# Side-chain swaps in a nanobody designed against a Stephania glutaredoxin domain-containing protein

The target was a glutaredoxin domain-containing protein from Stephania.

Target sequence: MRLLRSGGGDTGVVIFSKSTCCMCHTVKVLFEGIGVHPIVHEIDQISNEGKNIEKALMALAAGSGSTAAVPAVFIGGAYVGSTNEVMSMHLGGSLLPLLL

Starting nanobody, numbered sequentially along the chain: QVQLVESGGGSVQAGGSLRLSCAASGYTDDNYSIAWFRQAPGKGDERVAVIITRFGFTNYADSVKGRFTISQDNAKNTVYLQMNSLKPEDTALYYCASFRYSREHGLTANWGQGTQVTVSS

In silico complex, binder last:
Amino acid sequence: MRLLRSGGGDTGVVIFSKSTCCMCHTVKVLFEGIGVHPIVHEIDQISNEGKNIEKALMALAAGSGSTAAVPAVFIGGAYVGSTNEVMSMHLGGSLLPLLL
Amino acid sequence: QVQLVESGGGSVQAGGSLRLSCAASGYTDDNYSIAWFRQAPGKGDERVAVIITRFGFTNYADSVKGRFTISQDNAKNTVYLQMNSLKPEDTALYYCASFRYSREHGLTANWGQGTQVTVSS
Repeated sequence: MRLLRSGGGDTGVVIFSKSTCCMCHTVKVLFEGIGVHPIVHEIDQISNEGKNIEKALMALAAGSGSTAAVPAVFIGGAYVGSTNEVMSMHLGGSLLPLLL
Repeated sequence: QVQLVESGGGSVQAGGSLRLSCAASGYTDDNYSIAWFRQAPGKGDERVAVIITRFGFTNYADSVKGRFTISQDNAKNTVYLQMNSLKPEDTALYYCASFRYSREHGLTANWGQGTQVTVSS
């Protein structure tokens, strides 16, 4: 059975990352291991756009007990979470169905 | 243009309940997330709850777990925050925001204006 392509399309998997973030690499490798190729945006290059993105991501993370804005994972255009949320969905078997 | 309109705020005695609404317009699908935030006087903003609209997944701040429930009505493009067992420390301006990624626009965030909740003892 062929895995449907889901990571390279219009609203597939997108990971916001920083070059210094090891958990961002872990999340990327998780998706690659299940046959998905996420689009990765590194936001730590200095720009006004990067700072605005970081501010929005910090707001999304604020209630999760984390102070880190990344990794931030979007599937189909919707924010799904950071490392812990994605790993929990994977271990619980609910991640792959979101990709279809 | 995406717009978020909050409603349902007001005054209530401690132990009471309120339901806030966040009506979203301008979206053509359910590929976004809605979060509720609150700003109490003299404190920073707190993300109270988030719902991933397409998938129905939810997450809550520890300060409200077991008392608040976020839910959605896709037919009305509306997200609700049911607030039970309210305490005076829940007094704040409550506002919603939506978060979406698209290739055309990147990450976009849209913020509502907020609705005041006051809990008296």

All structures were generated by a model, and effects on binding were predicted by scoring their interfaces rather than measured.

## Trial 1

The nanobody received p.Ser33Phe/p.Phe99Val/p.Arg103Tyr. In CDR1, Ser33 had lain against target Tyr79 and hydrogen-bonded to its backbone. In CDR3, Phe99 had rested on target Leu60, while Arg103 had grazed target Gly9 and Asp10.

The variant ranked far worse than the start, which remained the running best. It could not be placed reliably on the target. Crowding at position 33 or reduced coverage of Leu60 may have contributed.

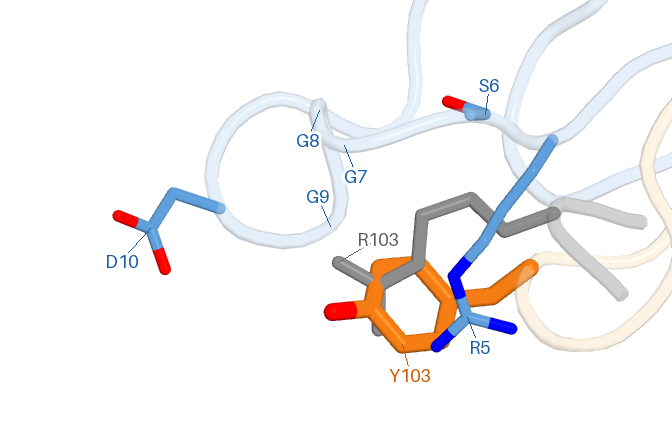
Close-up of p.Arg103Tyr near target Gly9 and Asp10, with the old side chain gray, the new one orange and target residues blue. Each close-up shows one of several predicted models, with close polar atoms joined by dashes; the discussion ignores those that don't recur across predictions.

## Trial 2

In p.Asn31Phe/p.Phe99Lys, the swaps replaced a CDR1 asparagine that had brushed target Gly76, Gly77 and Ala78, and the CDR3 ring covering target Leu60.

The modelled interface deteriorated sharply, and both were discarded. No dependable binding arrangement emerged. Burying lysine's charge against a leucine would be costly, although Phe31 may also have interfered.

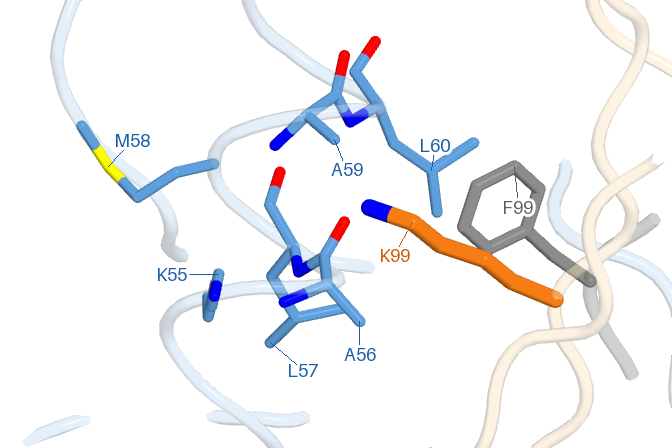
The p.Phe99Lys swap near target Leu60, with the variant laid onto the earlier design's pose.

## Trial 3

This trial combined p.Phe55Tyr/p.Asn59Lys/p.Phe99Ile. In CDR2, Phe55 had contacted target Leu98 and Asn59 had just reached target Glu85. CDR3's Phe99 had met target Leu60.

The combination was inferior by the score and was dropped. Tyr55 and Ile99 kept their predecessors' partners, and Lys59 touched target Ala62 and formed a salt bridge with Glu85. However, the nanobody shifted: its Arg47 gained contacts, but its Phe57 left Leu98 and its Tyr101 loosened against target Gly77. The new charge pair apparently did not compensate for this rearrangement.

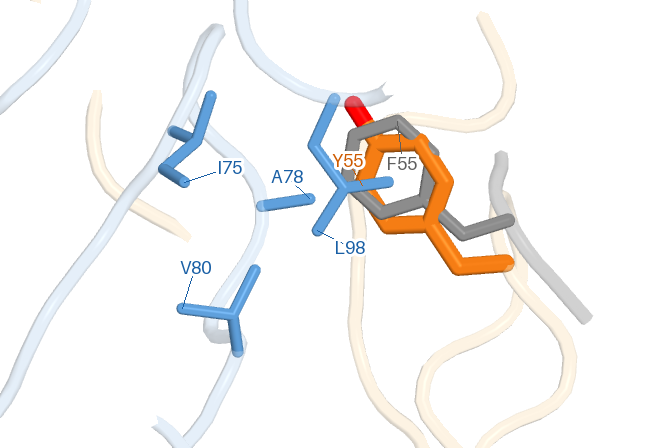
The p.Phe55Tyr swap beside target Val80 and Leu98.

## Trial 4

The swaps p.Asn31Gln/p.Arg103Lys altered marginal contacts, those of CDR1's Asn31 with target Gly76 to Ala78 and of CDR3's Arg103 with target Gly9 and Asp10.

The ranking was essentially unchanged, so the running best stood. Gln31 skimmed the same residues, and Lys103 settled against target Thr11. Both swaps preserved the chemistry of peripheral side chains, which probably explains the tolerance.

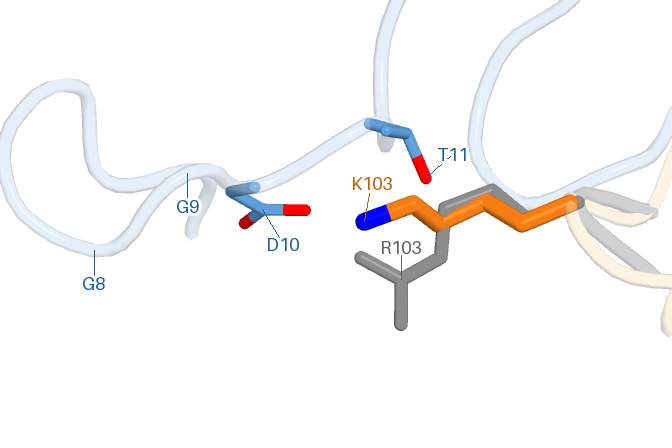
The p.Arg103Lys swap beside target Asp10 and Thr11.

## Trial 5

Within CDR3, p.Phe99Tyr/p.Arg103Ser added a hydroxyl to the ring on target Leu60 and shortened the side chain bordering target Gly9 and Asp10.

The pair was computed to be highly unfavorable and was rejected. The complex had no convincing pose. A hydroxyl buried without a partner could have been responsible, but its effect could not be separated from that of losing the arginine.

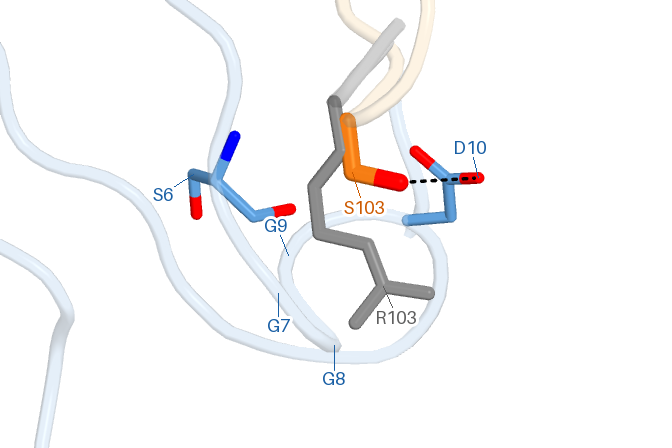
The p.Arg103Ser swap near target Gly9 and Asp10.

## Trial 6

Next came p.Asn31Val/p.Phe57Ser/p.Tyr101Ser. Asn31 had skirted target Gly76 to Ala78, and CDR2's Phe57 had touched target Leu98. CDR3's Tyr101 had nestled among target Val14, Phe16, His41, Phe74 and Gly77, with a hydrogen bond to His41 and a backbone-to-backbone bond with Gly77.

These swaps were predicted to diminish binding greatly and were not kept. The nanobody's placement became uncertain. Serine could neither fill the tyrosine's largely hydrophobic site nor readily reach His41, making position 101 a plausible cause.

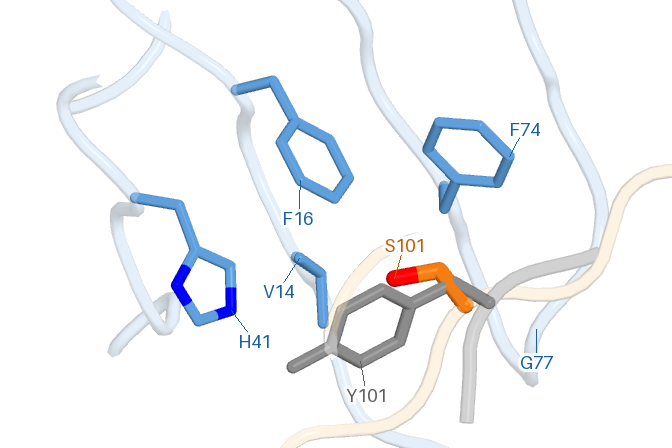
The p.Tyr101Ser swap among target Val14, Phe16, His41 and Phe74.

## Trial 7

With p.Phe55Thr/p.Tyr101Asn, smaller polar residues replaced the CDR2 ring on target Leu98 and the CDR3 ring beside target Phe16, His41 and Phe74.

This design ranked far worse and was set aside, having yielded no trustworthy complex. Asparagine can form hydrogen bonds but lacks tyrosine's reach and flat nonpolar face, which the site seemed to need. A contribution from Thr55 remained possible.

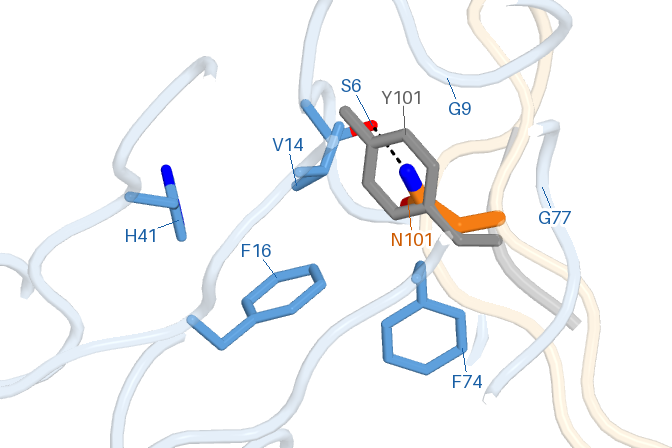
The p.Tyr101Asn swap near target Phe16, His41 and Phe74.

## Trial 8

The pair p.Ser33Tyr/p.Arg100Ser replaced the CDR1 serine bonded to the backbone of target Tyr79 and a CDR3 arginine in faint contact with target Gly77.

By the score, the result was greatly inferior, and the start was retained. The model found no reliable orientation. As in trial 1, a ring at position 33 may have been too bulky so close to the target strand.

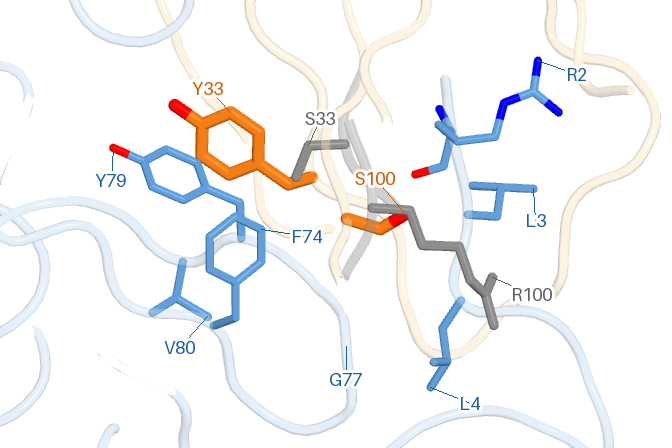
The p.Ser33Tyr/p.Arg100Ser swaps with target Phe74, Gly77, Tyr79 and Val80.

## Trial 9

In p.Phe57Pro/p.Arg100Lys, proline replaced the CDR2 ring resting on target Leu98, and lysine replaced the CDR3 arginine grazing target Gly77.

The modelled interface improved, and this variant became the running best. Pro57 made no persistent target contact, and Lys100 only brushed target Phe74 and Gly77. The nanobody's Tyr101 loosened against Gly77, but its framework Arg47 gained a backbone bond with target Ala62, a hydrogen bond to target Tyr79 and a salt bridge with target Glu85. The benefit may therefore have been indirect, through altered seating of the nanobody.

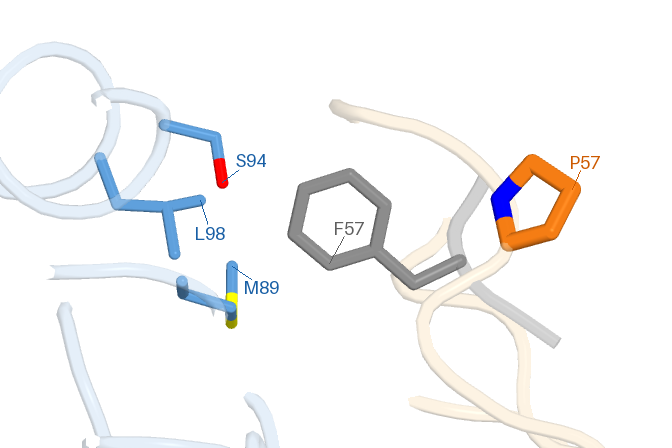
The p.Phe57Pro swap with target Met89, Ser94 and Leu98.

## Trial 10

The running best received p.Val50Phe/p.Thr53Ile/p.Ser102Thr. In CDR2, Val50 had scarcely reached target Tyr79, and Thr53 had lacked a lasting partner. CDR3's Ser102 had skimmed target Asp10.

The swaps were predicted to boost binding and were all carried forward. Phe50 lay against target Tyr79 and Val80, Thr102 met Asp10, and Ile53 remained without a regular contact. Nanobody Tyr101 closed on target Gly77 again, while nanobody Ile52 and Asn59 gave up some contacts. A larger hydrophobic side chain filling space over the strand was a plausible explanation, though Phe50 was not tested alone.

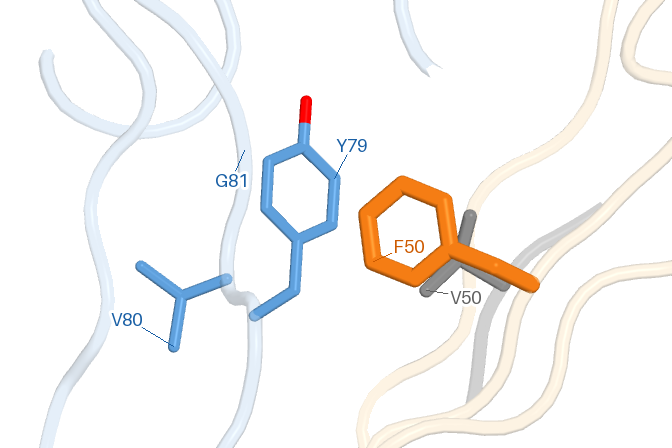
The p.Val50Phe swap beside target Tyr79, Val80 and Gly81.

## Trial 11

This trial introduced p.Asn59Glu/p.Leu107Ile/p.Ala109Phe. CDR2's Asn59 had bordered target Glu85. In CDR3, Leu107 had fitted against target Phe16, Leu57 and Phe74, and Ala109 had lightly touched target Ala56.

The variant ranked far worse than the running best and was abandoned. Phe109 reached Ala56 more fully, but Glu59 brought a negative charge against Glu85, and Ile107 lost Leu57. Nanobody Ser33, Phe50 and Thr102 also shed contacts. Charge repulsion and the poorer fit of a β-branched side chain probably outweighed the added surface.

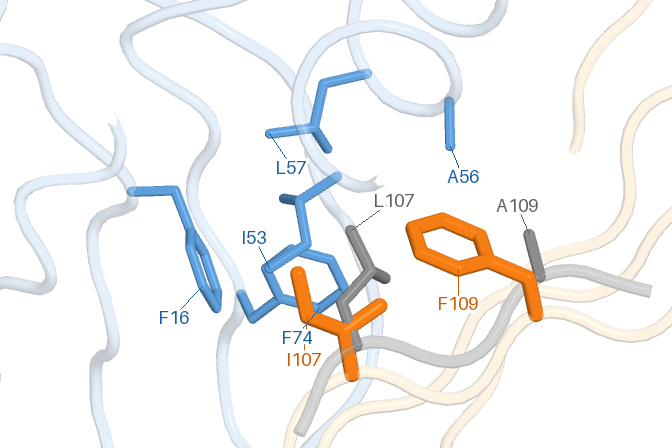
The p.Leu107Ile/p.Ala109Phe swaps with target Phe16, Ala56, Leu57 and Phe74.

## Trial 12

Before p.Ile52Ser/p.Arg103Glu, CDR2's Ile52 had leaned on target Val80, while CDR3's Arg103 had contacted target Gly9 and made a backbone hydrogen bond to target Asp10.

The modelled interface deteriorated severely, and neither swap was kept. Ser52 only grazed target Ala78 to Val80, and Glu103 kept Gly9 but lost the Asp10 bond. New contacts from nanobody Phe55 and Asn59 did not offset the damage, which likely reflected lost hydrophobic cover, an acid placed near Asp10, or both.

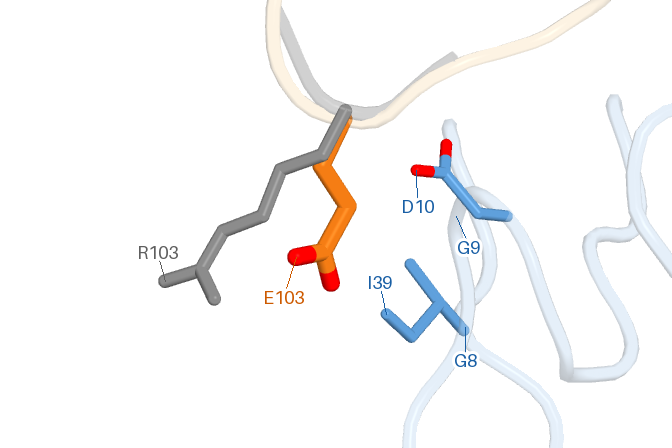
The p.Arg103Glu swap near target Gly9 and Asp10.

## Trial 13

In CDR3, p.Lys100Arg/p.Tyr101Asp restored the original arginine at a position skimming target Gly77 and replaced the tyrosine hydrogen-bonded to target His41.

The pair was computed to be strongly unfavorable and was discarded. Arg100 remained peripheral. Asp101 kept target Phe16, Phe74 and the backbone bond with Gly77, but lost target Val14 and His41. Nanobody Arg47, Arg103 and Leu107 each lost an interaction too. A short, charged side chain presumably suited this aromatic site poorly.

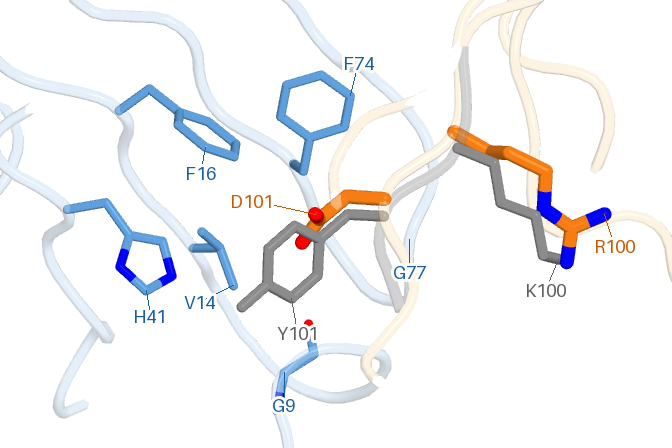
The p.Lys100Arg/p.Tyr101Asp swaps with target Phe16, His41, Phe74 and Gly77.

## Trial 14

The set p.Ser33Lys/p.Phe50Leu/p.Tyr101Ile touched every CDR. Ser33 had bonded to target Tyr79, Phe50 had covered that residue and target Val80, and Tyr101 had occupied the site around target Phe16 and His41.

Binding was predicted to diminish steeply, so the running best was unchanged. No credible pose was obtained. Isoleucine offered hydrophobicity without a ring or hydroxyl, but the long Lys33 or smaller Leu50 could also have been responsible.

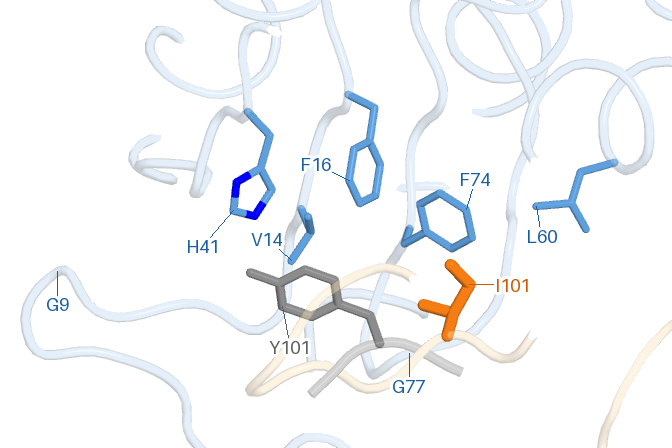
The p.Tyr101Ile swap among target Val14, Phe16, His41 and Phe74.

## Trial 15

With p.Ser33Thr/p.Phe55Asn, a methyl group was added to the CDR1 residue bonded to target Tyr79, and an amide replaced the CDR2 ring on target Leu98.

The design was superior by the score and took over as the running best. Thr33 preserved both the contact with Tyr79 and the bond to its backbone, while Asn55 still touched Leu98. These unchanged partners did not explain the gain, although they suggested that position 33 accepted a small hydroxyl-bearing residue and that position 55 needed no ring.

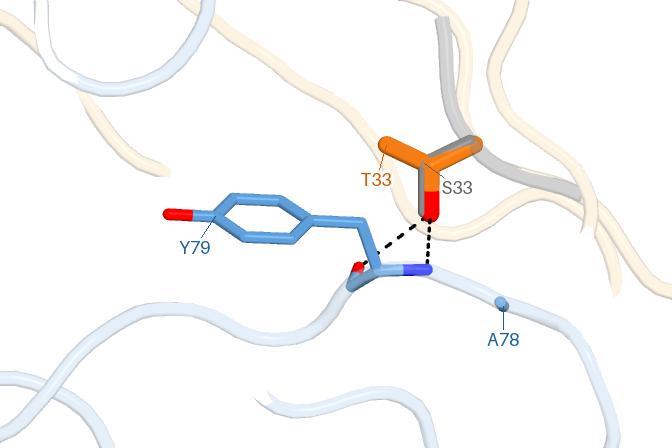
The p.Ser33Thr swap beside target Ala78 and Tyr79.

## Trial 16

The swaps p.Ile52Trp/p.Tyr101Asp enlarged the CDR2 residue on target Val80 and shortened the CDR3 residue spanning target Val14, Phe16, His41 and Phe74.

This variant ranked worse and was not adopted. Trp52 spread across target Ile75, Ala78, Val80 and Leu98, and nanobody Pro57 reached Leu98. Asp101 again lost Val14 and His41, while nanobody Phe37, Arg47 and Arg103 each lost an interaction. The decline was milder than in trial 13, so tryptophan may have partly compensated, though the designs differed elsewhere too.

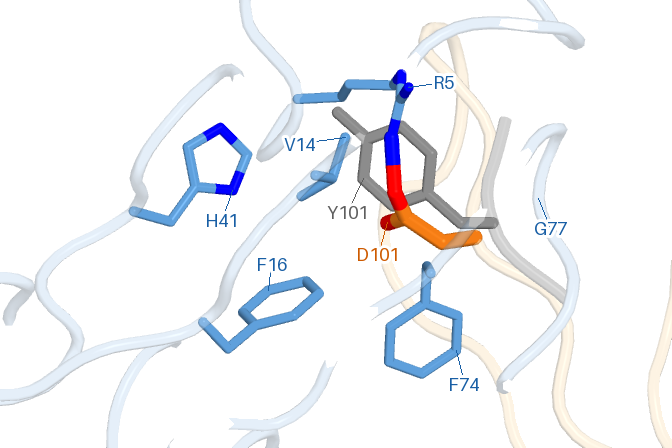
The p.Tyr101Asp swap near target Val14, Phe16, His41 and Phe74.

## Trial 17

In p.Phe50Asn/p.Phe99Asp/p.Tyr101Gln, polar residues replaced the nanobody rings that had faced, respectively, target Tyr79 and Val80, target Leu60, and the target site around Phe16 and His41.

The outcome was computed to be very unfavorable, and the swaps were dropped. The nanobody could not be positioned with confidence, probably because so much hydrophobic surface had been removed at once.

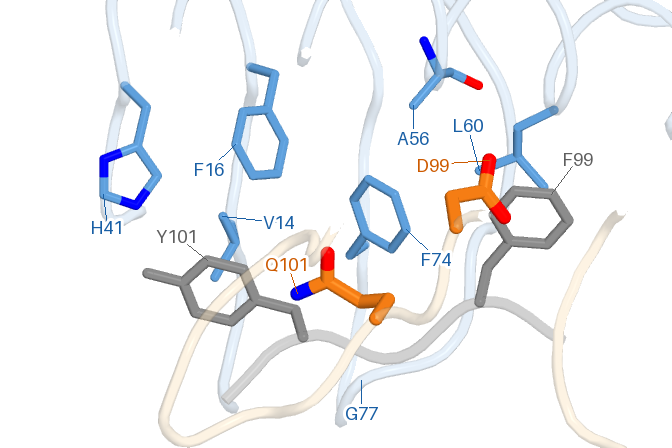
The p.Phe99Asp/p.Tyr101Gln swaps with target Phe16, His41, Leu60 and Phe74.

## Trial 18

The pair p.Tyr32Leu/p.Lys100Arg changed a CDR1 residue brushing target Gly77 and Ala78 and a CDR3 residue brushing target Phe74 and Gly77.

The modelled interface deteriorated, leaving the running best in place. Both new side chains stayed marginal. Nanobody Ile52 gained target Ala78, but nanobody Phe37 lost target Leu60 and nanobody Leu107 lost target Phe16. The swaps may have acted indirectly, by changing how the loops were supported.

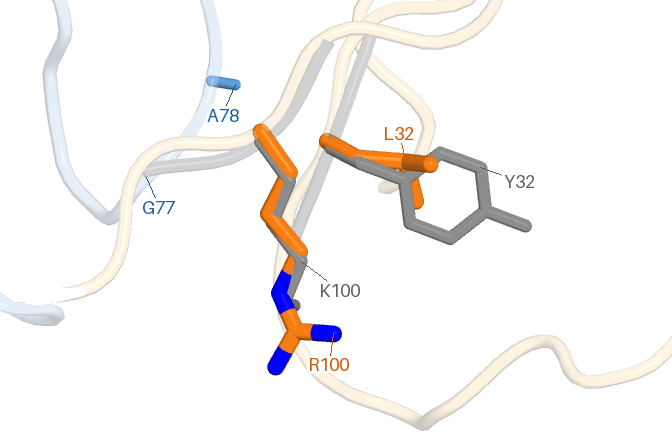
The p.Tyr32Leu/p.Lys100Arg swaps near target Gly77 and Ala78.

## The final design and the target's preferences

The best design came from trial 15 and carried p.Ser33Thr/p.Val50Phe/p.Thr53Ile/p.Phe55Asn/p.Phe57Pro/p.Arg100Lys/p.Ser102Thr. It ranked far better than the start, with a confidently predicted interface.

Final sequence: QVQLVESGGGSVQAGGSLRLSCAASGYTDDNYTIAWFRQAPGKGDERVAFIIIRNGPTNYADSVKGRFTISQDNAKNTVYLQMNSLKPEDTALYYCASFKYTREHGLTANWGQGTQVTVSS

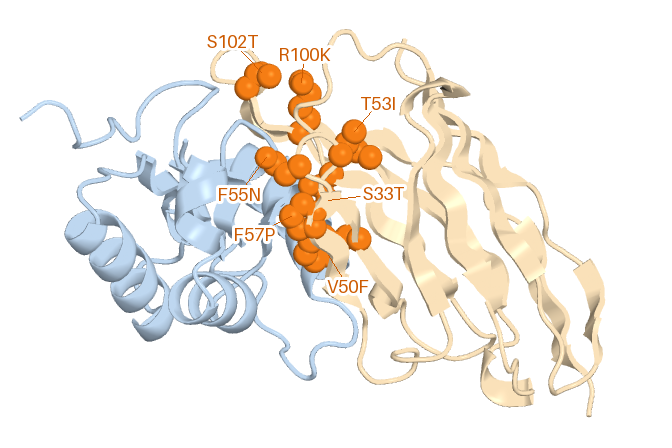
The whole final complex, with the target pale blue, the nanobody pale orange and side chains that differ from the start as orange spheres.

The predictions favored a hydrophobic interface secured by hydrogen bonds. Nanobody Tyr101 filled the site formed by target Val14, Phe16, His41 and Phe74, bonding to His41 and the Gly77 backbone, with nanobody Leu107 alongside. Nanobody Phe99 and framework Phe37, Arg47 and Trp111 covered the target helix at Ala59 and Leu60. Along the target's Tyr79 and Val80 strand, the favored nanobody residues were a small hydroxyl-bearing one at 33, an aromatic at 50 and a hydrophobe at 52. Rings at nanobody positions 55 and 57 were dispensable.

Because swaps always came in groups, individual preferences remained inferences. On that basis, the predictions argued against replacing nanobody Tyr101 or Phe99, putting a large side chain at nanobody position 33, shrinking the hydrophobes over target Val80, and placing acidic residues near target Glu85 or Asp10.